# Designing a nanobody against a replication initiator A domain

The target is the Replication initiator A N-terminal domain-containing protein from Lachnospiraceae.

Target sequence: MEFRKFDYIDRVHSSQYDFIRIPKAMMDNDGFFGALSIQAKLLYGLLLDRMAVSMKNHWMDEQNRAYIIYPIKEIAEDLSISQRKTSDYLSELEQFGLIEKKQRGQGKPSILYVKNFVYENV

Starting nanobody, numbered sequentially like the target: EVQLVESGGGLVRAGGSLRLSCAASLRSSSLTPPLFGWFRQDPGKEREFVAAILLEFGRTSYPDSVKGRFTISKDNARNAVYLQMNNLKPEDTAVYYCAVLVRDRETSESTWYWGQGTQVTVSS

Every structure and binding effect described here is computed rather than measured.

## The CDR loops around target Gln95 and Phe96

The first candidate changes the binder's leucine 54 and threonine 60, in CDR2, and serine 108, in CDR3, all to asparagine. Predicted affinity falls sharply. In the starting design, Leu54 rests against target Glu92 and Phe96, Thr60 grazes the surface, and Ser108 hydrogen-bonds to the backbone of target Lys101. The candidate cannot be placed confidently, so lost hydrophobic packing is only a possible cause. The starting design remains the incumbent, the best so far.

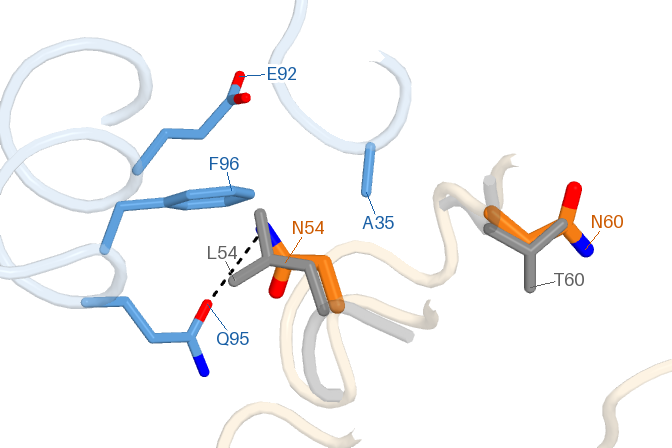
Leucine 54 and threonine 60 to asparagine, near target Ala35, Glu92 and Phe96, with old side chains gray, new ones orange and target residues blue. Only one of the repeated predictions is pictured each time, with dashes for its possible hydrogen bonds; some don't hold up in repeat predictions, and the text doesn't count them.

The next candidate combines leucine 35 to phenylalanine in CDR1, glutamate 56 to proline in CDR2 and serine 108 to glycine. It is far inferior by the score. The incumbent's Leu35 lies against target Phe32 and Phe96, and its Glu56 hydrogen-bonds to target Gln95. No reliable pose emerges to show which change matters.

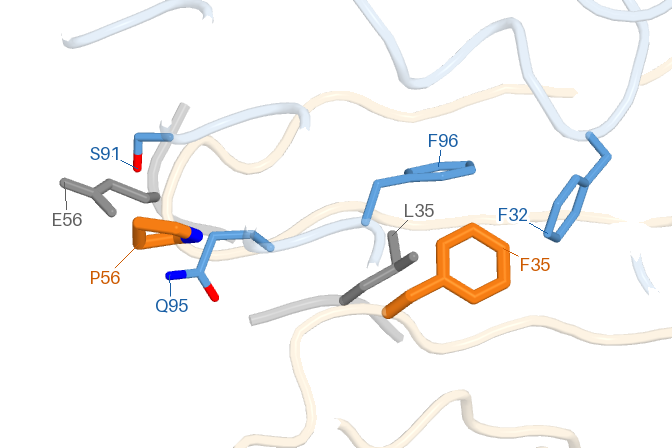
Leucine 35 to phenylalanine and glutamate 56 to proline, near target Phe32, Gln95 and Phe96.

Changing only leucine 35 to serine is predicted to be harmful. Serine gives up both target phenylalanines for a hydrogen bond to the backbone of target Gln95. Binder Glu56, Leu101 and Ser110 also gain contacts, but these apparently cannot replace nonpolar cover for two aromatic rings.

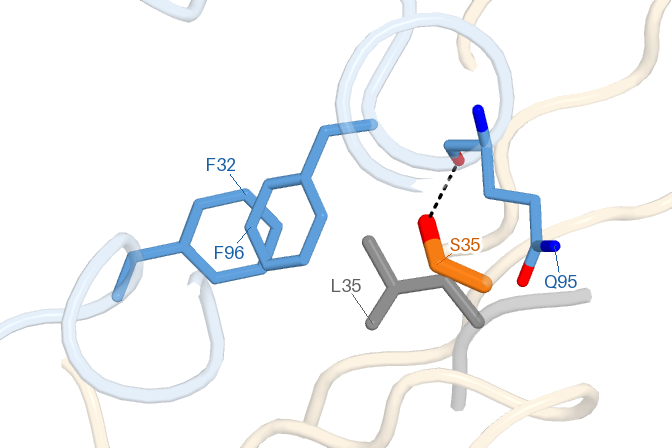
Leucine 35 to serine, beside target Phe32, Gln95 and Phe96.

When glutamate 56 to leucine joins two CDR3 changes, leucine 101 to asparagine and arginine 103 to phenylalanine, the modelled interface deteriorates. The replaced side chains supply, respectively, a hydrogen bond to target Gln95, packing against target Phe96 and a salt bridge with target Glu94. Each replacement has different chemistry, but the candidate's placement is too uncertain to apportion blame.

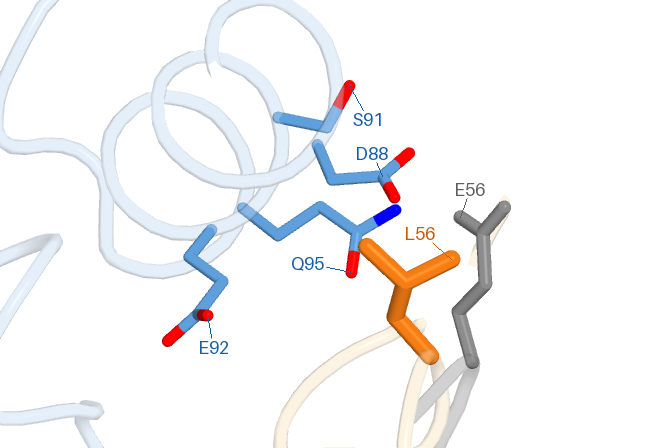
Glutamate 56 to leucine, with target Asp88, Ser91, Glu92 and Gln95.

With leucine 101 to tyrosine alone, predicted affinity falls. The ring keeps contact with target Phe96 and reaches target Gly97, while binder Ser108 loses its hydrogen bond. These contacts do not clearly explain the decline.

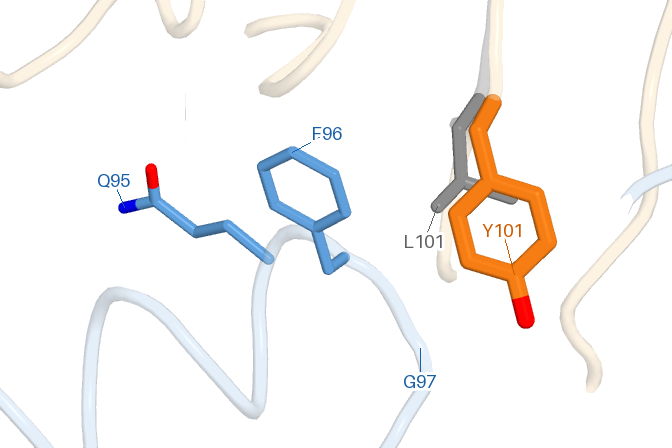
Leucine 101 to tyrosine, beside target Gln95, Phe96 and Gly97.

Glutamate 56 to leucine, now by itself, is predicted to be damaging. Leucine still touches target Gln95, but its side chain cannot hydrogen-bond, which suggests that this amide prefers a polar partner. The bond from binder Ser108 also disappears, complicating that reading.

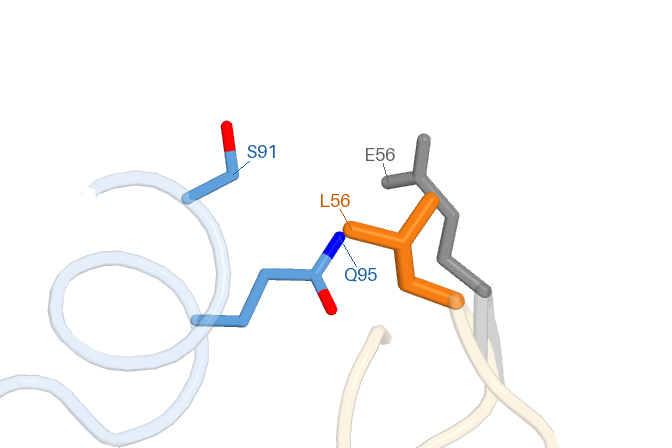
Glutamate 56 to leucine, beside target Ser91 and Gln95.

## Binder Arg59, its CDR2 neighbours and CDR3

Changing arginine 59 to threonine makes the modelled interface deteriorate severely. Arg59 hydrogen-bonds to the backbone of target Ala35, lies along target Ala35, Leu36 and Ser37, and forms a salt bridge with target Glu92. The candidate has no dependable pose, plausibly because a short, neutral side chain cannot span these two stretches of the target.

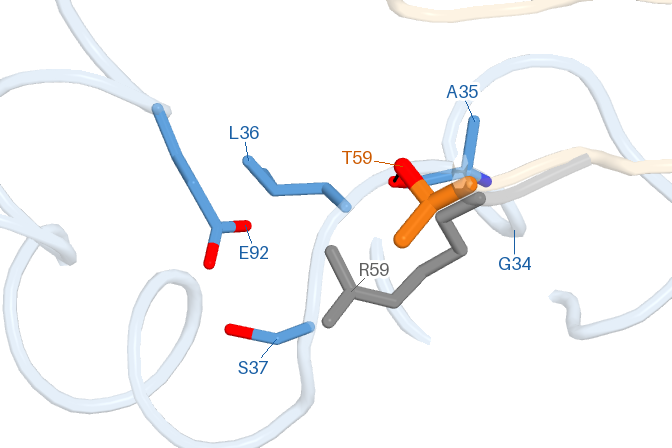
Arginine 59 to threonine, with target Ala35, Leu36, Ser37 and Glu92.

A candidate carrying arginine 59 to glycine, threonine 60 to isoleucine and serine 108 to aspartate is inferior by the score. Gly59 only brushes target Ala35, and Ile60 stays as peripheral as the threonine. Asp108 brings a negative charge against target Glu100. The lost arginine and the charge repulsion may both contribute, despite a new hydrogen bond from framework Glu46 to target Asn121.

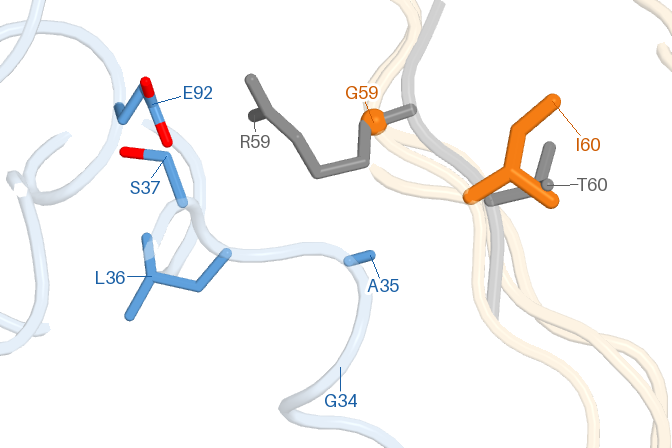
Arginine 59 to glycine and threonine 60 to isoleucine, near target Gly34, Ala35 and Glu92.

Next come glycine 58 to aspartate in CDR2, with serine 108 to glycine and tryptophan 112 to tyrosine in CDR3. Predicted affinity rises. Position 58 has no lasting target contact before or after, and Tyr112 meets target Phe32 as the tryptophan does. Gly108 gives up the bond to target Lys101, which thus appears dispensable, and binder Arg59 loses touch with target Leu36. The contacts do not explain the gain, and no single change can be credited. All three pass into the new incumbent.

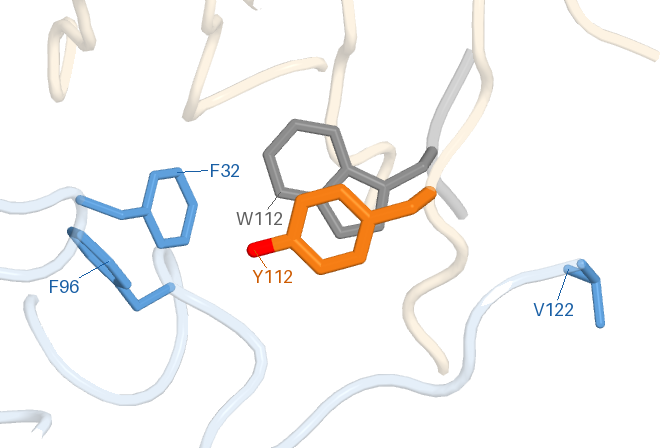
Tryptophan 112 to tyrosine, with target Phe32, Phe96 and Val122.

Together, glutamate 56 to histidine, phenylalanine 57 to proline and serine 110 to tyrosine are predicted to be highly damaging. In the incumbent, Glu56 bonds to target Gln95, Phe57 leans on target Glu92, and Ser110 in CDR3 skims target Glu94 and Gly97. Proline could distort CDR2, but without a trustworthy pose this is conjecture.

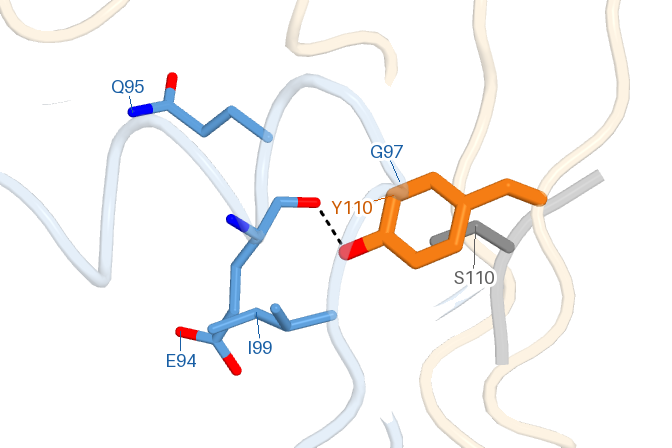
Serine 110 to tyrosine, near target Glu94, Gln95, Gly97 and Ile99.

## CDR1 and the target helix bearing Gln95

With proline 34 to threonine in CDR1, the modelled interface improves. Threonine keeps the packing against target Gln95 and adds a hydrogen bond to its backbone. Unlike proline, threonine has both a hydroxyl and a backbone NH to donate, so the new bond is a likely source of the gain. Meanwhile, binder Tyr112 shifts from target Phe32 to target Tyr119. This candidate becomes the incumbent.

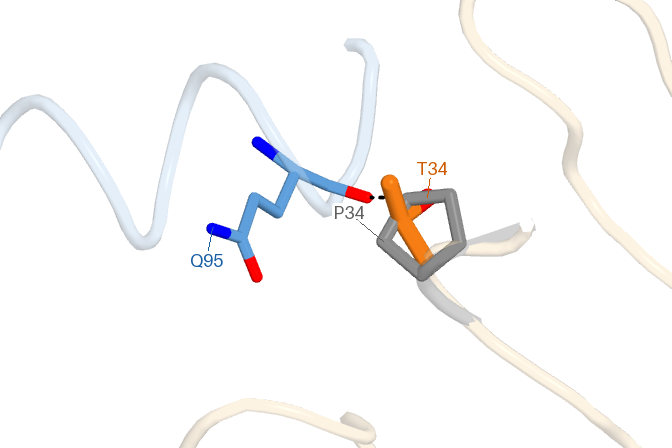
Proline 34 to threonine, beside target Gln95.

Changing leucine 35 to asparagine lowers predicted affinity. The polar amide makes only glancing contact with target Phe32, Gln95 and Phe96, and binder Tyr112 returns from target Tyr119 to Phe32. As with serine here, the aromatic patch appears to need a hydrophobic partner.

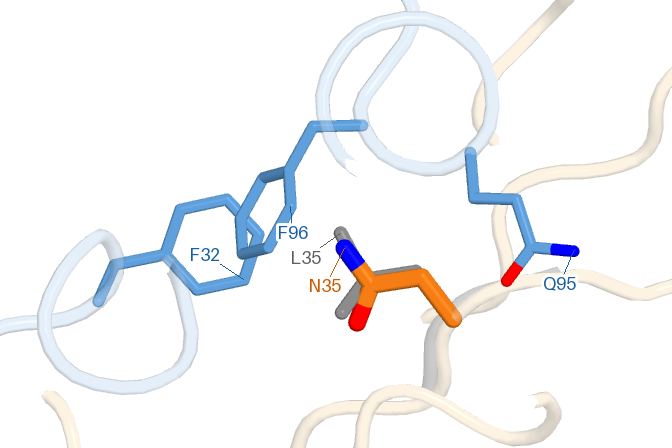
Leucine 35 to asparagine, with target Phe32, Gln95 and Phe96.

Threonine 34 to leucine is predicted to be very harmful. Leucine still lies against target Gln95 but loses the backbone hydrogen bond. Elsewhere, binder Arg103 loses its packing against target Glu94, while binder Glu56 gains a bond to target Ser91. The result suggests that a small hydrogen-bonding residue suits position 34 better than nonpolar bulk.

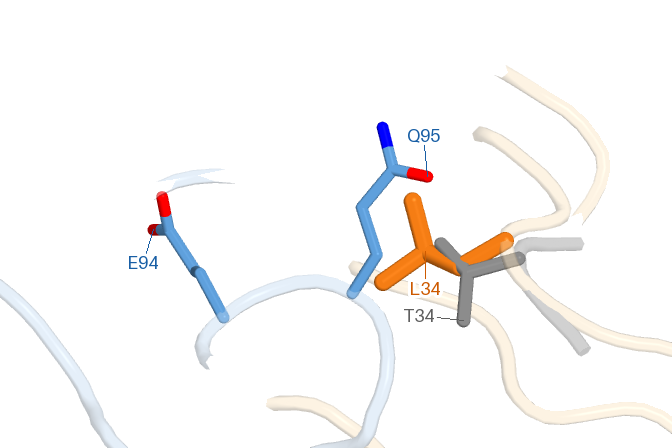
Threonine 34 to leucine, beside target Glu94 and Gln95.

Another candidate joins threonine 34 to isoleucine, leucine 54 to glutamate and glutamate 56 to proline. Predicted affinity drops steeply, and no pose can be assigned with confidence. The incumbent's Thr34 and Glu56 both bond to target Gln95, and its Leu54 touches target Glu92, Gln95 and Phe96. Removing two polar groups and putting an acid near target Glu92 could each be costly.

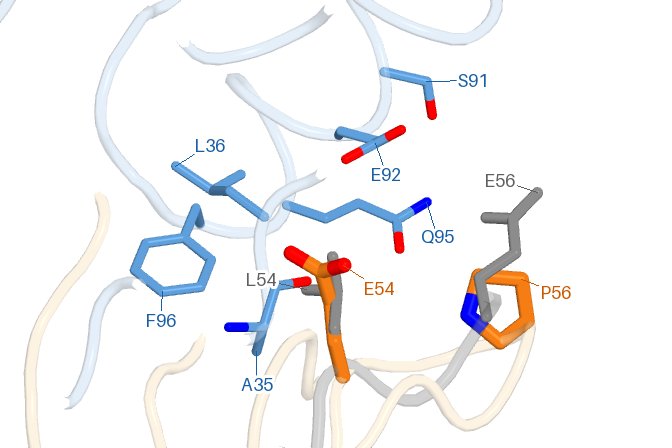
Leucine 54 to glutamate and glutamate 56 to proline, superimposed on the incumbent's pose near target Glu92, Gln95 and Phe96.

## CDR2 between target Phe32 and Glu92

The combination of alanine 52 to leucine, arginine 59 to asparagine and tyrosine 112 to isoleucine scores as inferior to the incumbent. Leu52 keeps alanine's contact with target Phe32 and reaches target Phe96, but binder Leu35 loses Phe32. Asn59 retains the contacts with target Ala35 without arginine's reach or salt bridge, and Ile112 leaves target Tyr119. At target Gln95, binder Leu54 loses its packing and binder Glu56 trades its hydrogen bond for one involving backbone. The losses seem to outweigh the added packing.

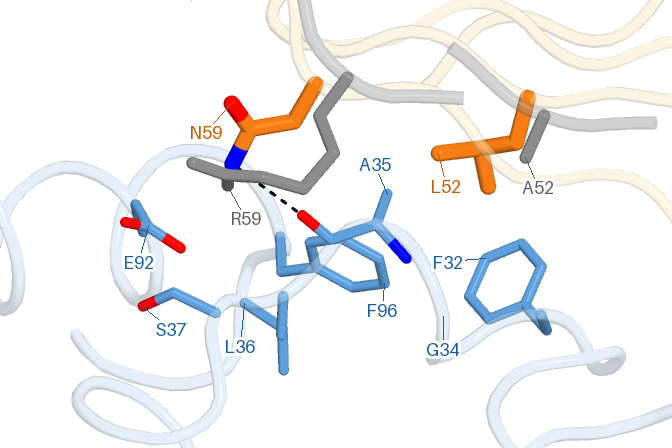
Arginine 59 to asparagine and alanine 52 to leucine, with target Phe32, Ala35, Glu92 and Phe96.

With leucine 35 to methionine, alanine 52 to serine and phenylalanine 57 to tryptophan, the modelled interface deteriorates greatly. Met35 retains target Phe32 and Phe96, but polar Ser52 hardly reaches Phe32. Trp57 keeps target Glu92 and exchanges target Ser91 for Asp88. Binder Leu54 gains target Ala35, while binder Tyr112 loses target Tyr119. Poorer cover of target Phe32 may contribute, though these modest shifts do not fully explain so large a decline.

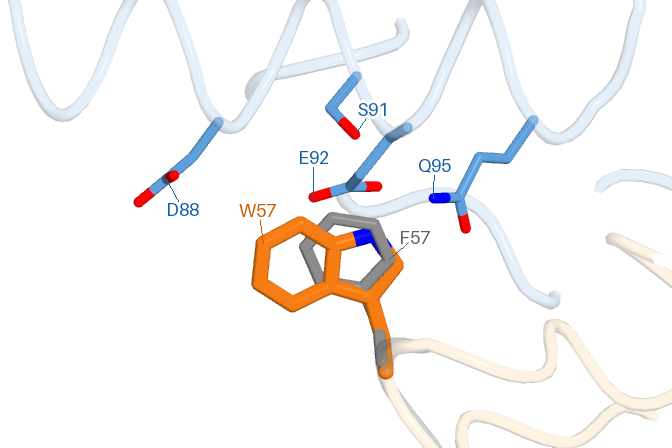
Phenylalanine 57 to tryptophan, beside target Asp88, Ser91, Glu92 and Gln95.

## The whole interface

The best design carries proline 34 to threonine, glycine 58 to aspartate, serine 108 to glycine and tryptophan 112 to tyrosine. It is far superior to the start by the score, and its interface is predicted with moderate confidence.

Final sequence: EVQLVESGGGLVRAGGSLRLSCAASLRSSSLTPTLFGWFRQDPGKEREFVAAILLEFDRTSYPDSVKGRFTISKDNARNAVYLQMNNLKPEDTAVYYCAVLVRDRETGESTYYWGQGTQVTVSS

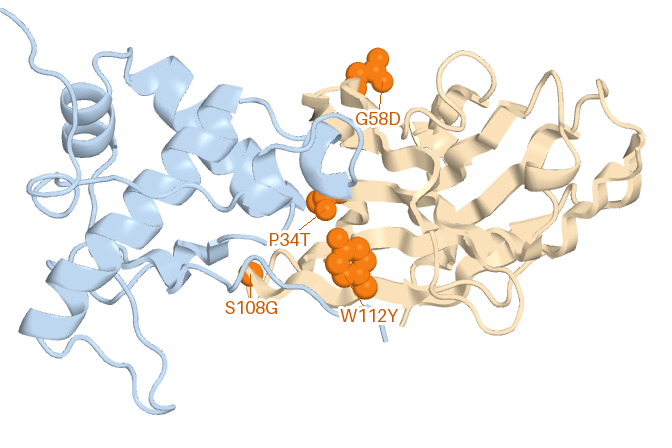
The final complex, with the target pale blue, the binder pale orange and side chains that differ from the start as orange spheres.

The predictions favor hydrophobic cover for target Phe32 and Phe96. The evidence is clearest for binder Leu35, which is joined by Ala52, Leu54, Leu101 and framework Phe39 and Phe49. Around that patch they favor specific polar partners in the binder: a small hydrogen-bonding threonine at 34 and glutamate at 56 for target Gln95, and a long, positive arginine at 59 linking target Ala35 and Glu92. Binder Phe57, Ser61 and the salt-bridging Lys67 and Arg103 also remain in contact, though none is tested alone.

The predictions argue against small polar residues at binder position 35, leucine at 34 or 56, tyrosine at 101 and shorter side chains at 59. Proline at 56 or 57 and polar residues at 54 also look unfavorable, although they appear only alongside other changes.